Scientist: The target is a ferritin family protein from an Omnitrophica bacterium: MKFLSDSEVITVAMNLEEEGAKFYEEAAKISKNKETKDIFSRLKKEEDEHYKTFKELLETLPGADSKGYFDISEEISAYLNSLVDSGVFKNTPKAGIKQLGEAAALRIGVNAERDSILFYTQAHIASTNPQGREVLSRIIDIEKEHLVTLTNRLRIARKLF

The starting minibinder is: SDDEDLDNLSRDELIDLIFRLLGIDPEVAEKLKKVLKHFSPRVLRIIARVLRRRKRRRERERR

Colleague: All structures and binding effects here are predicted by computation, not measured in a laboratory.

Scientist: What do the binder mutations I47V, R49K and V50W do?

Colleague: Predicted affinity decreases sharply. Originally, binder I47 touches target F3 and F119, R49 pairs with target E75, and V50 meets target E8 and V12. Tryptophan may be too bulky there, but the variant has no reliable placement to check.

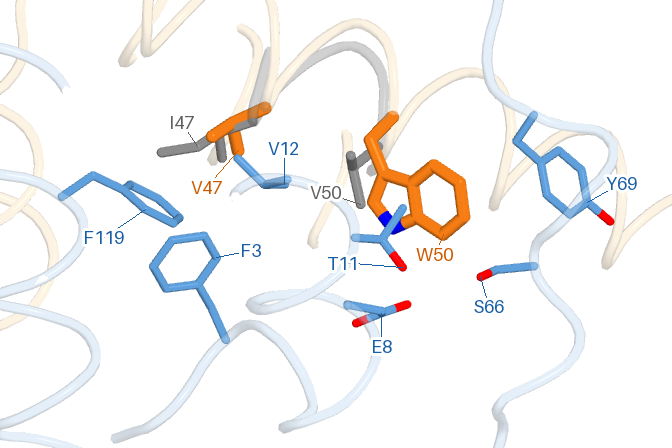
V50W and I47V near target F3, E8, V12 and F119, with old side chains gray, new ones orange and target residues blue. Only one of the repeated predictions is pictured each time, with dashes for its possible hydrogen bonds; some don't hold up in repeat predictions, and the text doesn't count them.

Scientist: And F39Y, I47R and R57K?

Colleague: This variant is far inferior by the score, and its position is uncertain too. In the start, binder F39 lies against target M1, L118, F119 and Q122, and R57 pairs with target D65. I47R may force a charge against the target's aromatic rings, though no mutation is isolated.

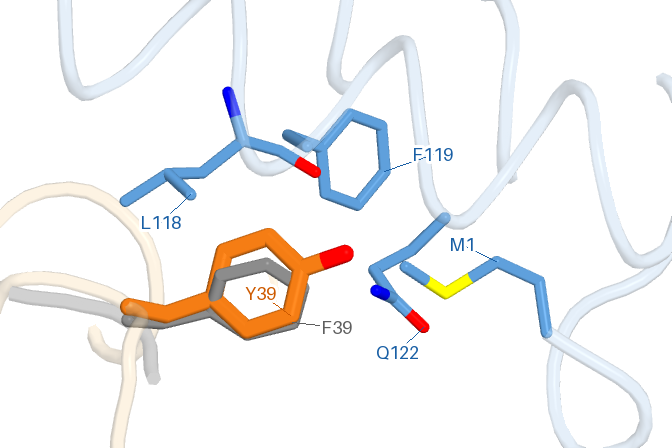
F39Y near target M1, L118, F119 and Q122, with the variant overlaid on the earlier pose.

Scientist: What about E4R, L22V and R42I?

Colleague: Predicted affinity decreases. Binder V22 still touches target F3, and R4 removes a like-charge pairing with target E74. However, I42 loses the arginine's salt bridges to target E19 and D115 and its hydrogen bond to the target's L16 backbone, the likeliest cost.

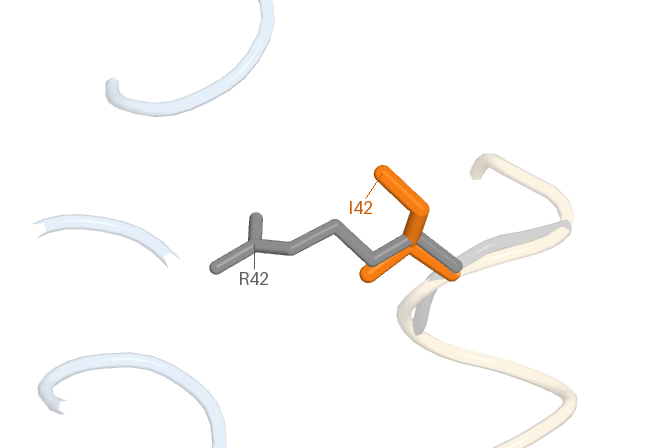
R42I, with the old binder overlaid on the new pose.

Scientist: How do S40K and R53M fare?

Colleague: Predicted affinity is essentially unchanged, so the start stays. Binder residue 40 switches its hydrogen bond from target D115 to N111. M53 rests against target G68, Y69 and F70 without the arginine's backbone hydrogen bonds, which suggests those are dispensable.

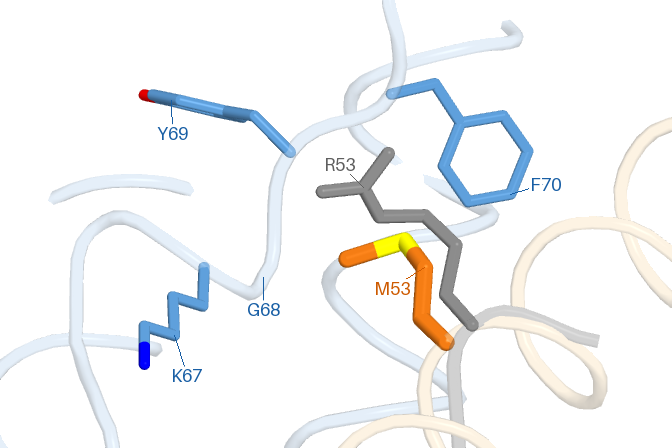
R53M beside target G68, Y69 and F70.

Scientist: What happens with D5N and R11H?

Colleague: The variant is superior by the score and becomes the best design so far. Neither position contacts the target steadily, before or after. Binder R49 gains a salt bridge to target E19, and binder E4 no longer sits near target E74, so the benefit may be indirect.

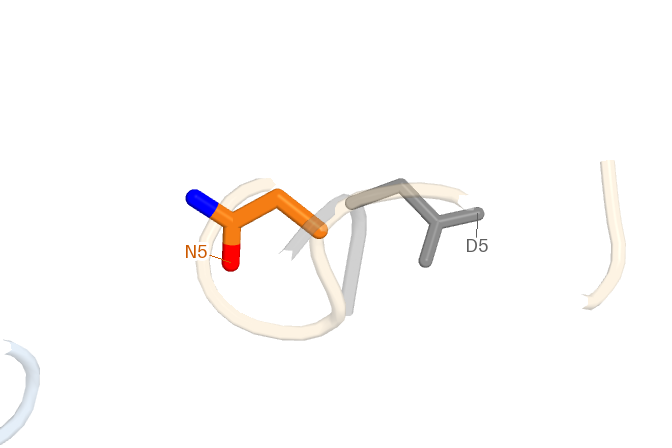
A close-up of D5N on the binder.

Scientist: On that design, what about F39H and R49K?

Colleague: Predicted affinity decreases. Binder H39 keeps target M1, L118 and F119 but loses Q122, while residue 49 shifts its salt bridge from target E19 to E75. A smaller, more polar ring may cover this largely hydrophobic patch less well.

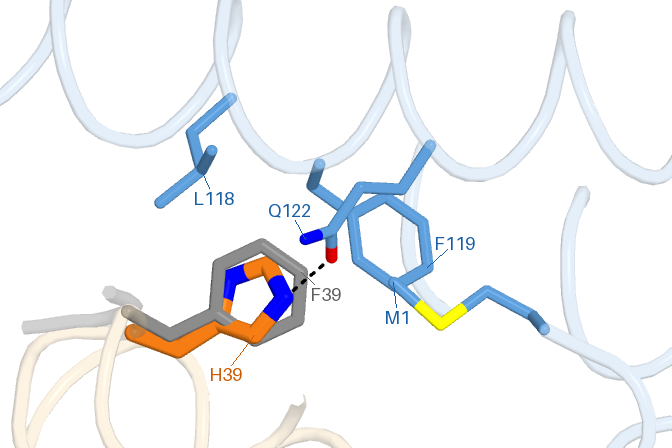
F39H near target M1, L118, F119 and Q122.

Scientist: And L36Y, I46L and R49H?

Colleague: Predicted affinity increases, and all three carry forward. The binder shifts, bringing its I24 and V28 onto target F3. Y36 meets target M1, where leucine only grazed F3, and L46 keeps target V12, N15 and L16. H49 gives up the salt bridge, so better packing may be the explanation.

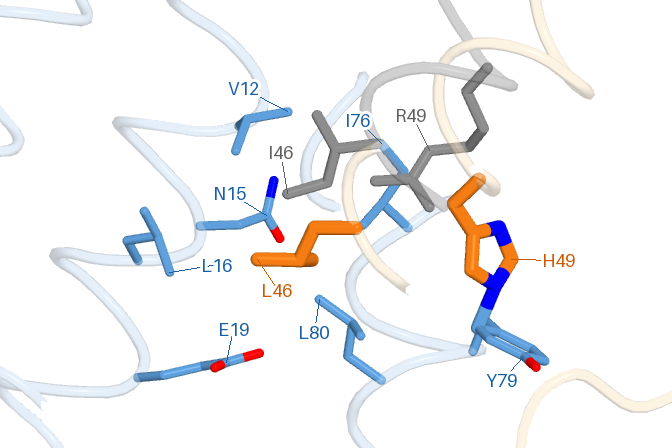
I46L and R49H near target V12, N15, L16 and E19.

Scientist: What do L46I, H49K and R53E do?

Colleague: The result is inferior by the score. Binder I46 keeps the same neighbors and K49 gains a salt bridge to target E75, but E53 loses the arginine's contact with target I72. That loss or isoleucine's different branching could be responsible.

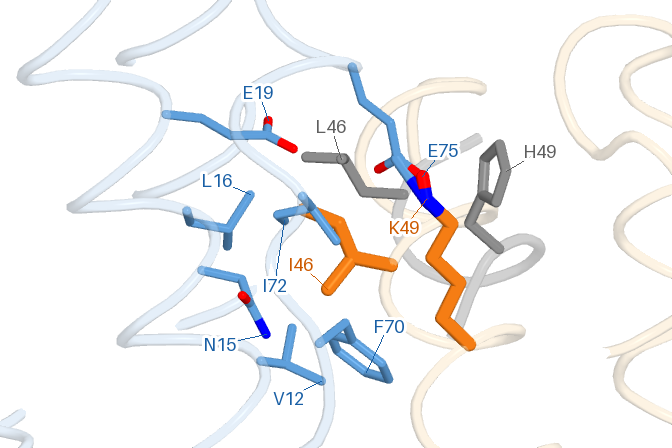
L46I and H49K near target V12, L16, F70 and E75.

Scientist: How about I47M and V50Y?

Colleague: Predicted affinity decreases steeply, and no trustworthy pose emerges. In the best design so far, binder I47 fits against target L4 and F119, and V50 against target E8, T11 and V12. As with tryptophan, a large ring at 50 may not fit, although 47 changes both times.

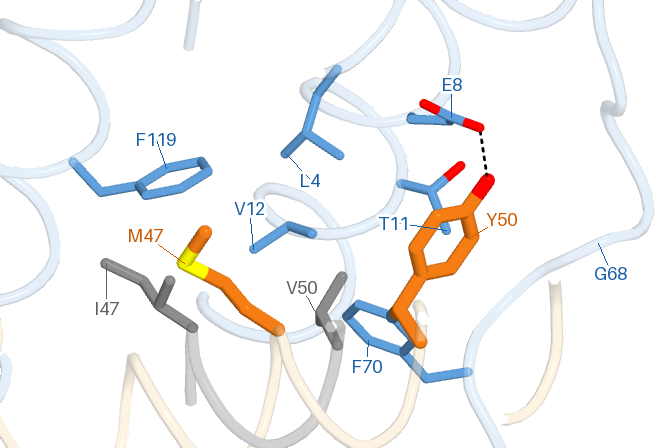
V50Y and I47M near target L4, E8, T11, V12 and F119.

Scientist: And L6K with H49D?

Colleague: This pair is inferior by the score. Neither position has a steady target partner in either design, so the contacts leave the result unexplained.

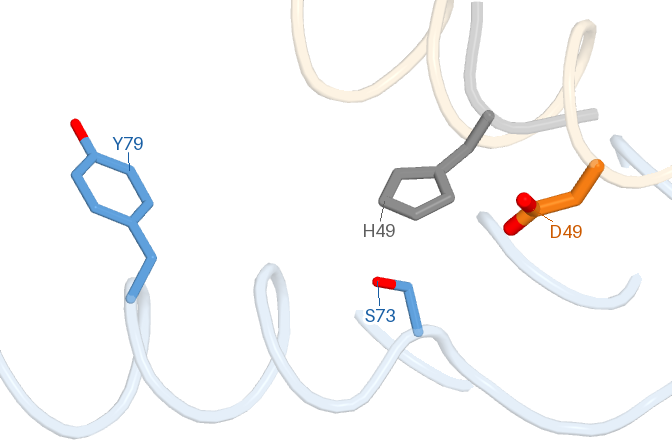
H49D near target S73 and Y79.

Scientist: What follows from L6W, D7E and R56F?

Colleague: A decrease in predicted affinity. Binder residue 7 trades a faint contact with target Y79 for one with L83, while 6 and 56 still have no lasting contacts. Nothing there clearly accounts for it.

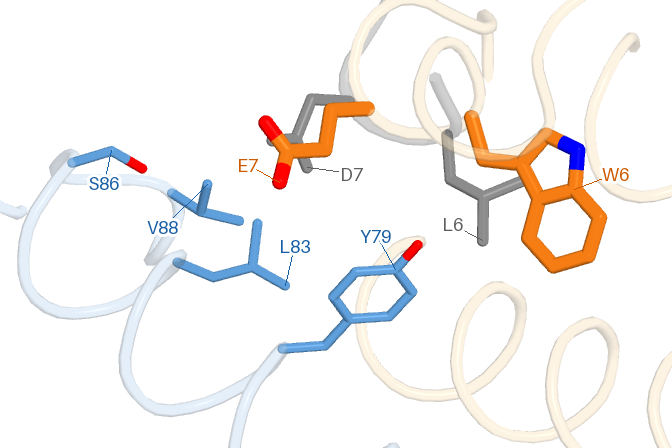
D7E and L6W near target Y79 and L83.

Scientist: What about R42K and L46M?

Colleague: By the score, the variant is far inferior. Binder M46 keeps its neighbors and adds target I72. K42 retains the salt bridge to target D115 but loses E19 and the L16 backbone. Lysine's single amino group probably cannot span the partners that arginine's broad guanidinium reaches.

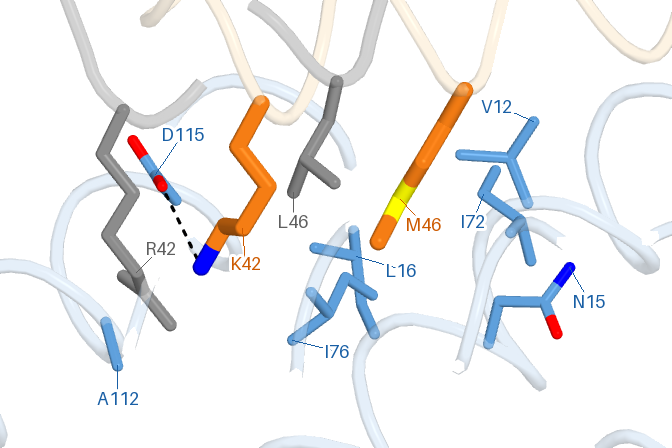
L46M and R42K near target V12, L16, I72 and D115.

Scientist: And R42K with F39W?

Colleague: Predicted affinity again decreases greatly. Binder W39 keeps the phenylalanine's partners, but K42 forms a salt bridge only with target D115. Binder V28 and V43 also lose target F3 and F119, respectively. The shared lysine is the natural suspect.

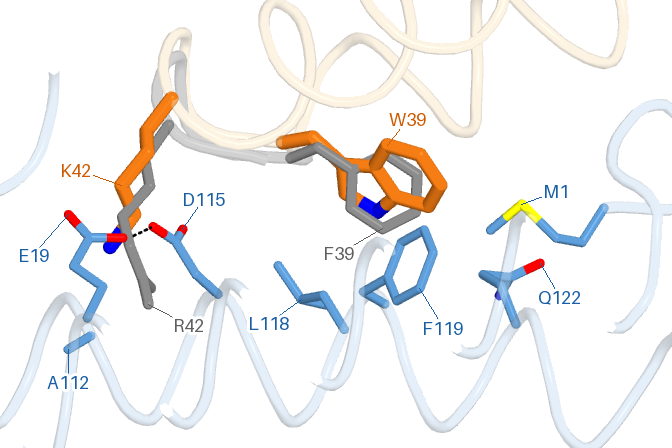
R42K and F39W near target E19, D115, L118 and F119.

Scientist: How do V28E and Y36L compare?

Colleague: They are about level by the score and are not kept. Binder positions 24 and 28 lose target F3, while residue 36 moves from target M1 onto F3, perhaps compensating.

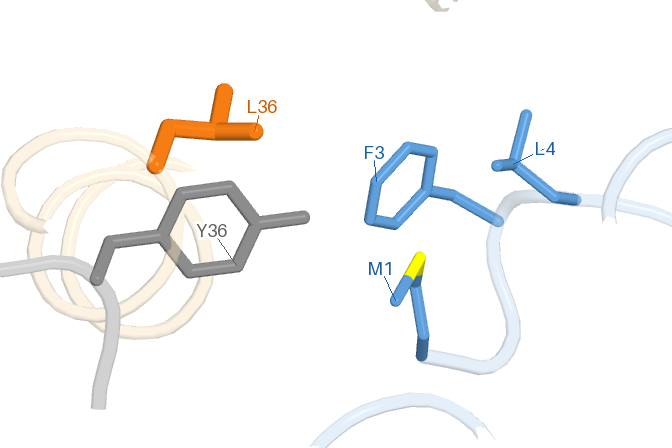
Y36L near target M1, F3 and L4.

Scientist: What do F39L and R42H do?

Colleague: They bring a large decrease in predicted affinity. Binder L39 keeps only target L118 from the ring's patch. H42 hydrogen-bonds to target E19, but both salt bridges and the backbone bond disappear. Either shorter side chain could be costly.

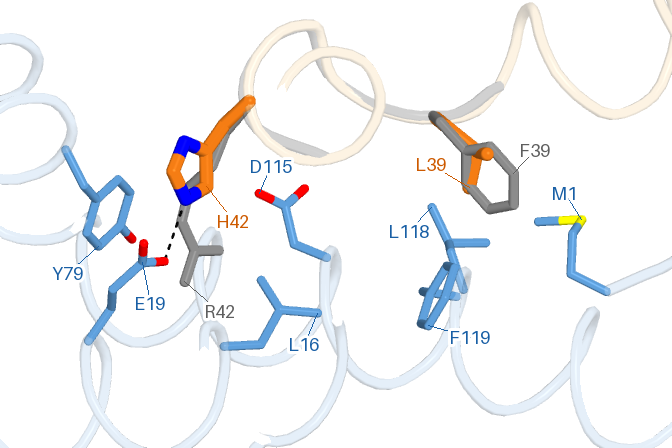
R42H and F39L near target E19, D115 and L118, with the old binder overlaid on the new pose.

Scientist: And L6N with R54E?

Colleague: That variant is far inferior by the score. Binder residue 6 still has no steady partner. R54 bonds to the target's F3 backbone and pairs with target E8, whereas E54 does neither and probably repels E8. Binder L22, I24 and V28 also lose F3, though Y36 gains it.

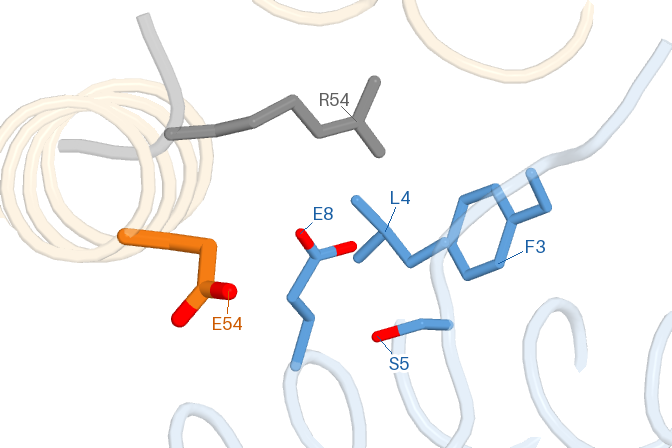
R54E near target F3, L4, S5 and E8.

Scientist: What about F39Y and E61A?

Colleague: Predicted affinity increases, and both are kept. Binder Y39 retains target L118, F119 and Q122 but leaves M1, and residue 61 has no steady contact either way. The contacts don't explain the gain, but tyrosine's acceptance here points to I47R or R57K in the earlier F39Y variant.

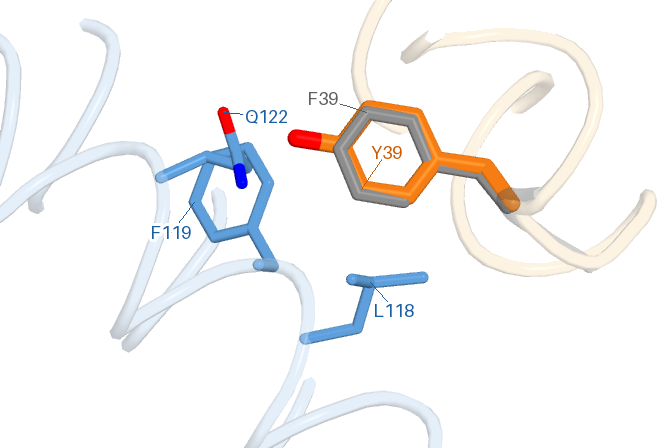
F39Y near target L118, F119 and Q122, with the old binder overlaid on the new pose.

Scientist: Which design is best overall?

Colleague: That last one, carrying D5N, R11H, L36Y, F39Y, I46L, R49H and E61A. It is far superior to the start by the score, with a confidently predicted interface: SDDENLDNLSHDELIDLIFRLLGIDPEVAEKLKKVYKHYSPRVLRLIAHVLRRRKRRRERARR

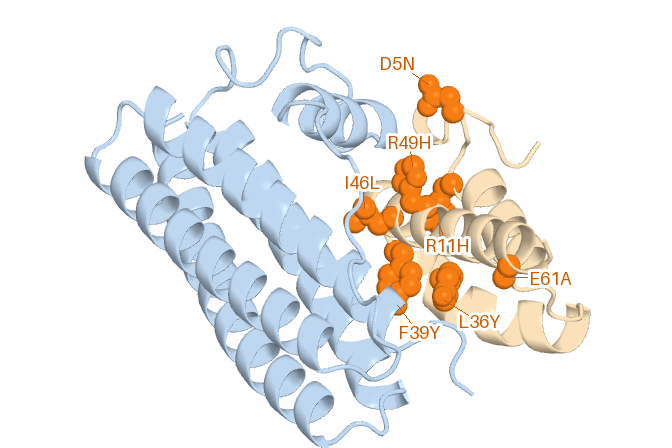
The final complex, with the target pale blue, the binder pale orange and side chains that differ from the start as orange spheres.

Scientist: What does this target want from a binder?

Colleague: The predictions favor hydrophobic packing anchored by two arginines. Binder R42 links target E19, D115 and the L16 backbone, while binder R54 holds target E8 and the F3 backbone. Between them, compact aliphatic side chains suit the helix: L46 against target V12, N15 and L16, I47 against target L4 and F119, and V50 against target E8, T11 and V12. Binder position 39 favors tyrosine or phenylalanine over target L118, F119 and Q122, and binder L22, I24, V28 and L32 surround target F3.

Binder 40 and 53 appear more flexible, and 49 needs no salt bridge. The predictions argue against replacing R42, even with lysine, reversing the charge at 54, or adding charge at 47 or large rings at 50. Because the mutations come in groups, each of these preferences remains an inference.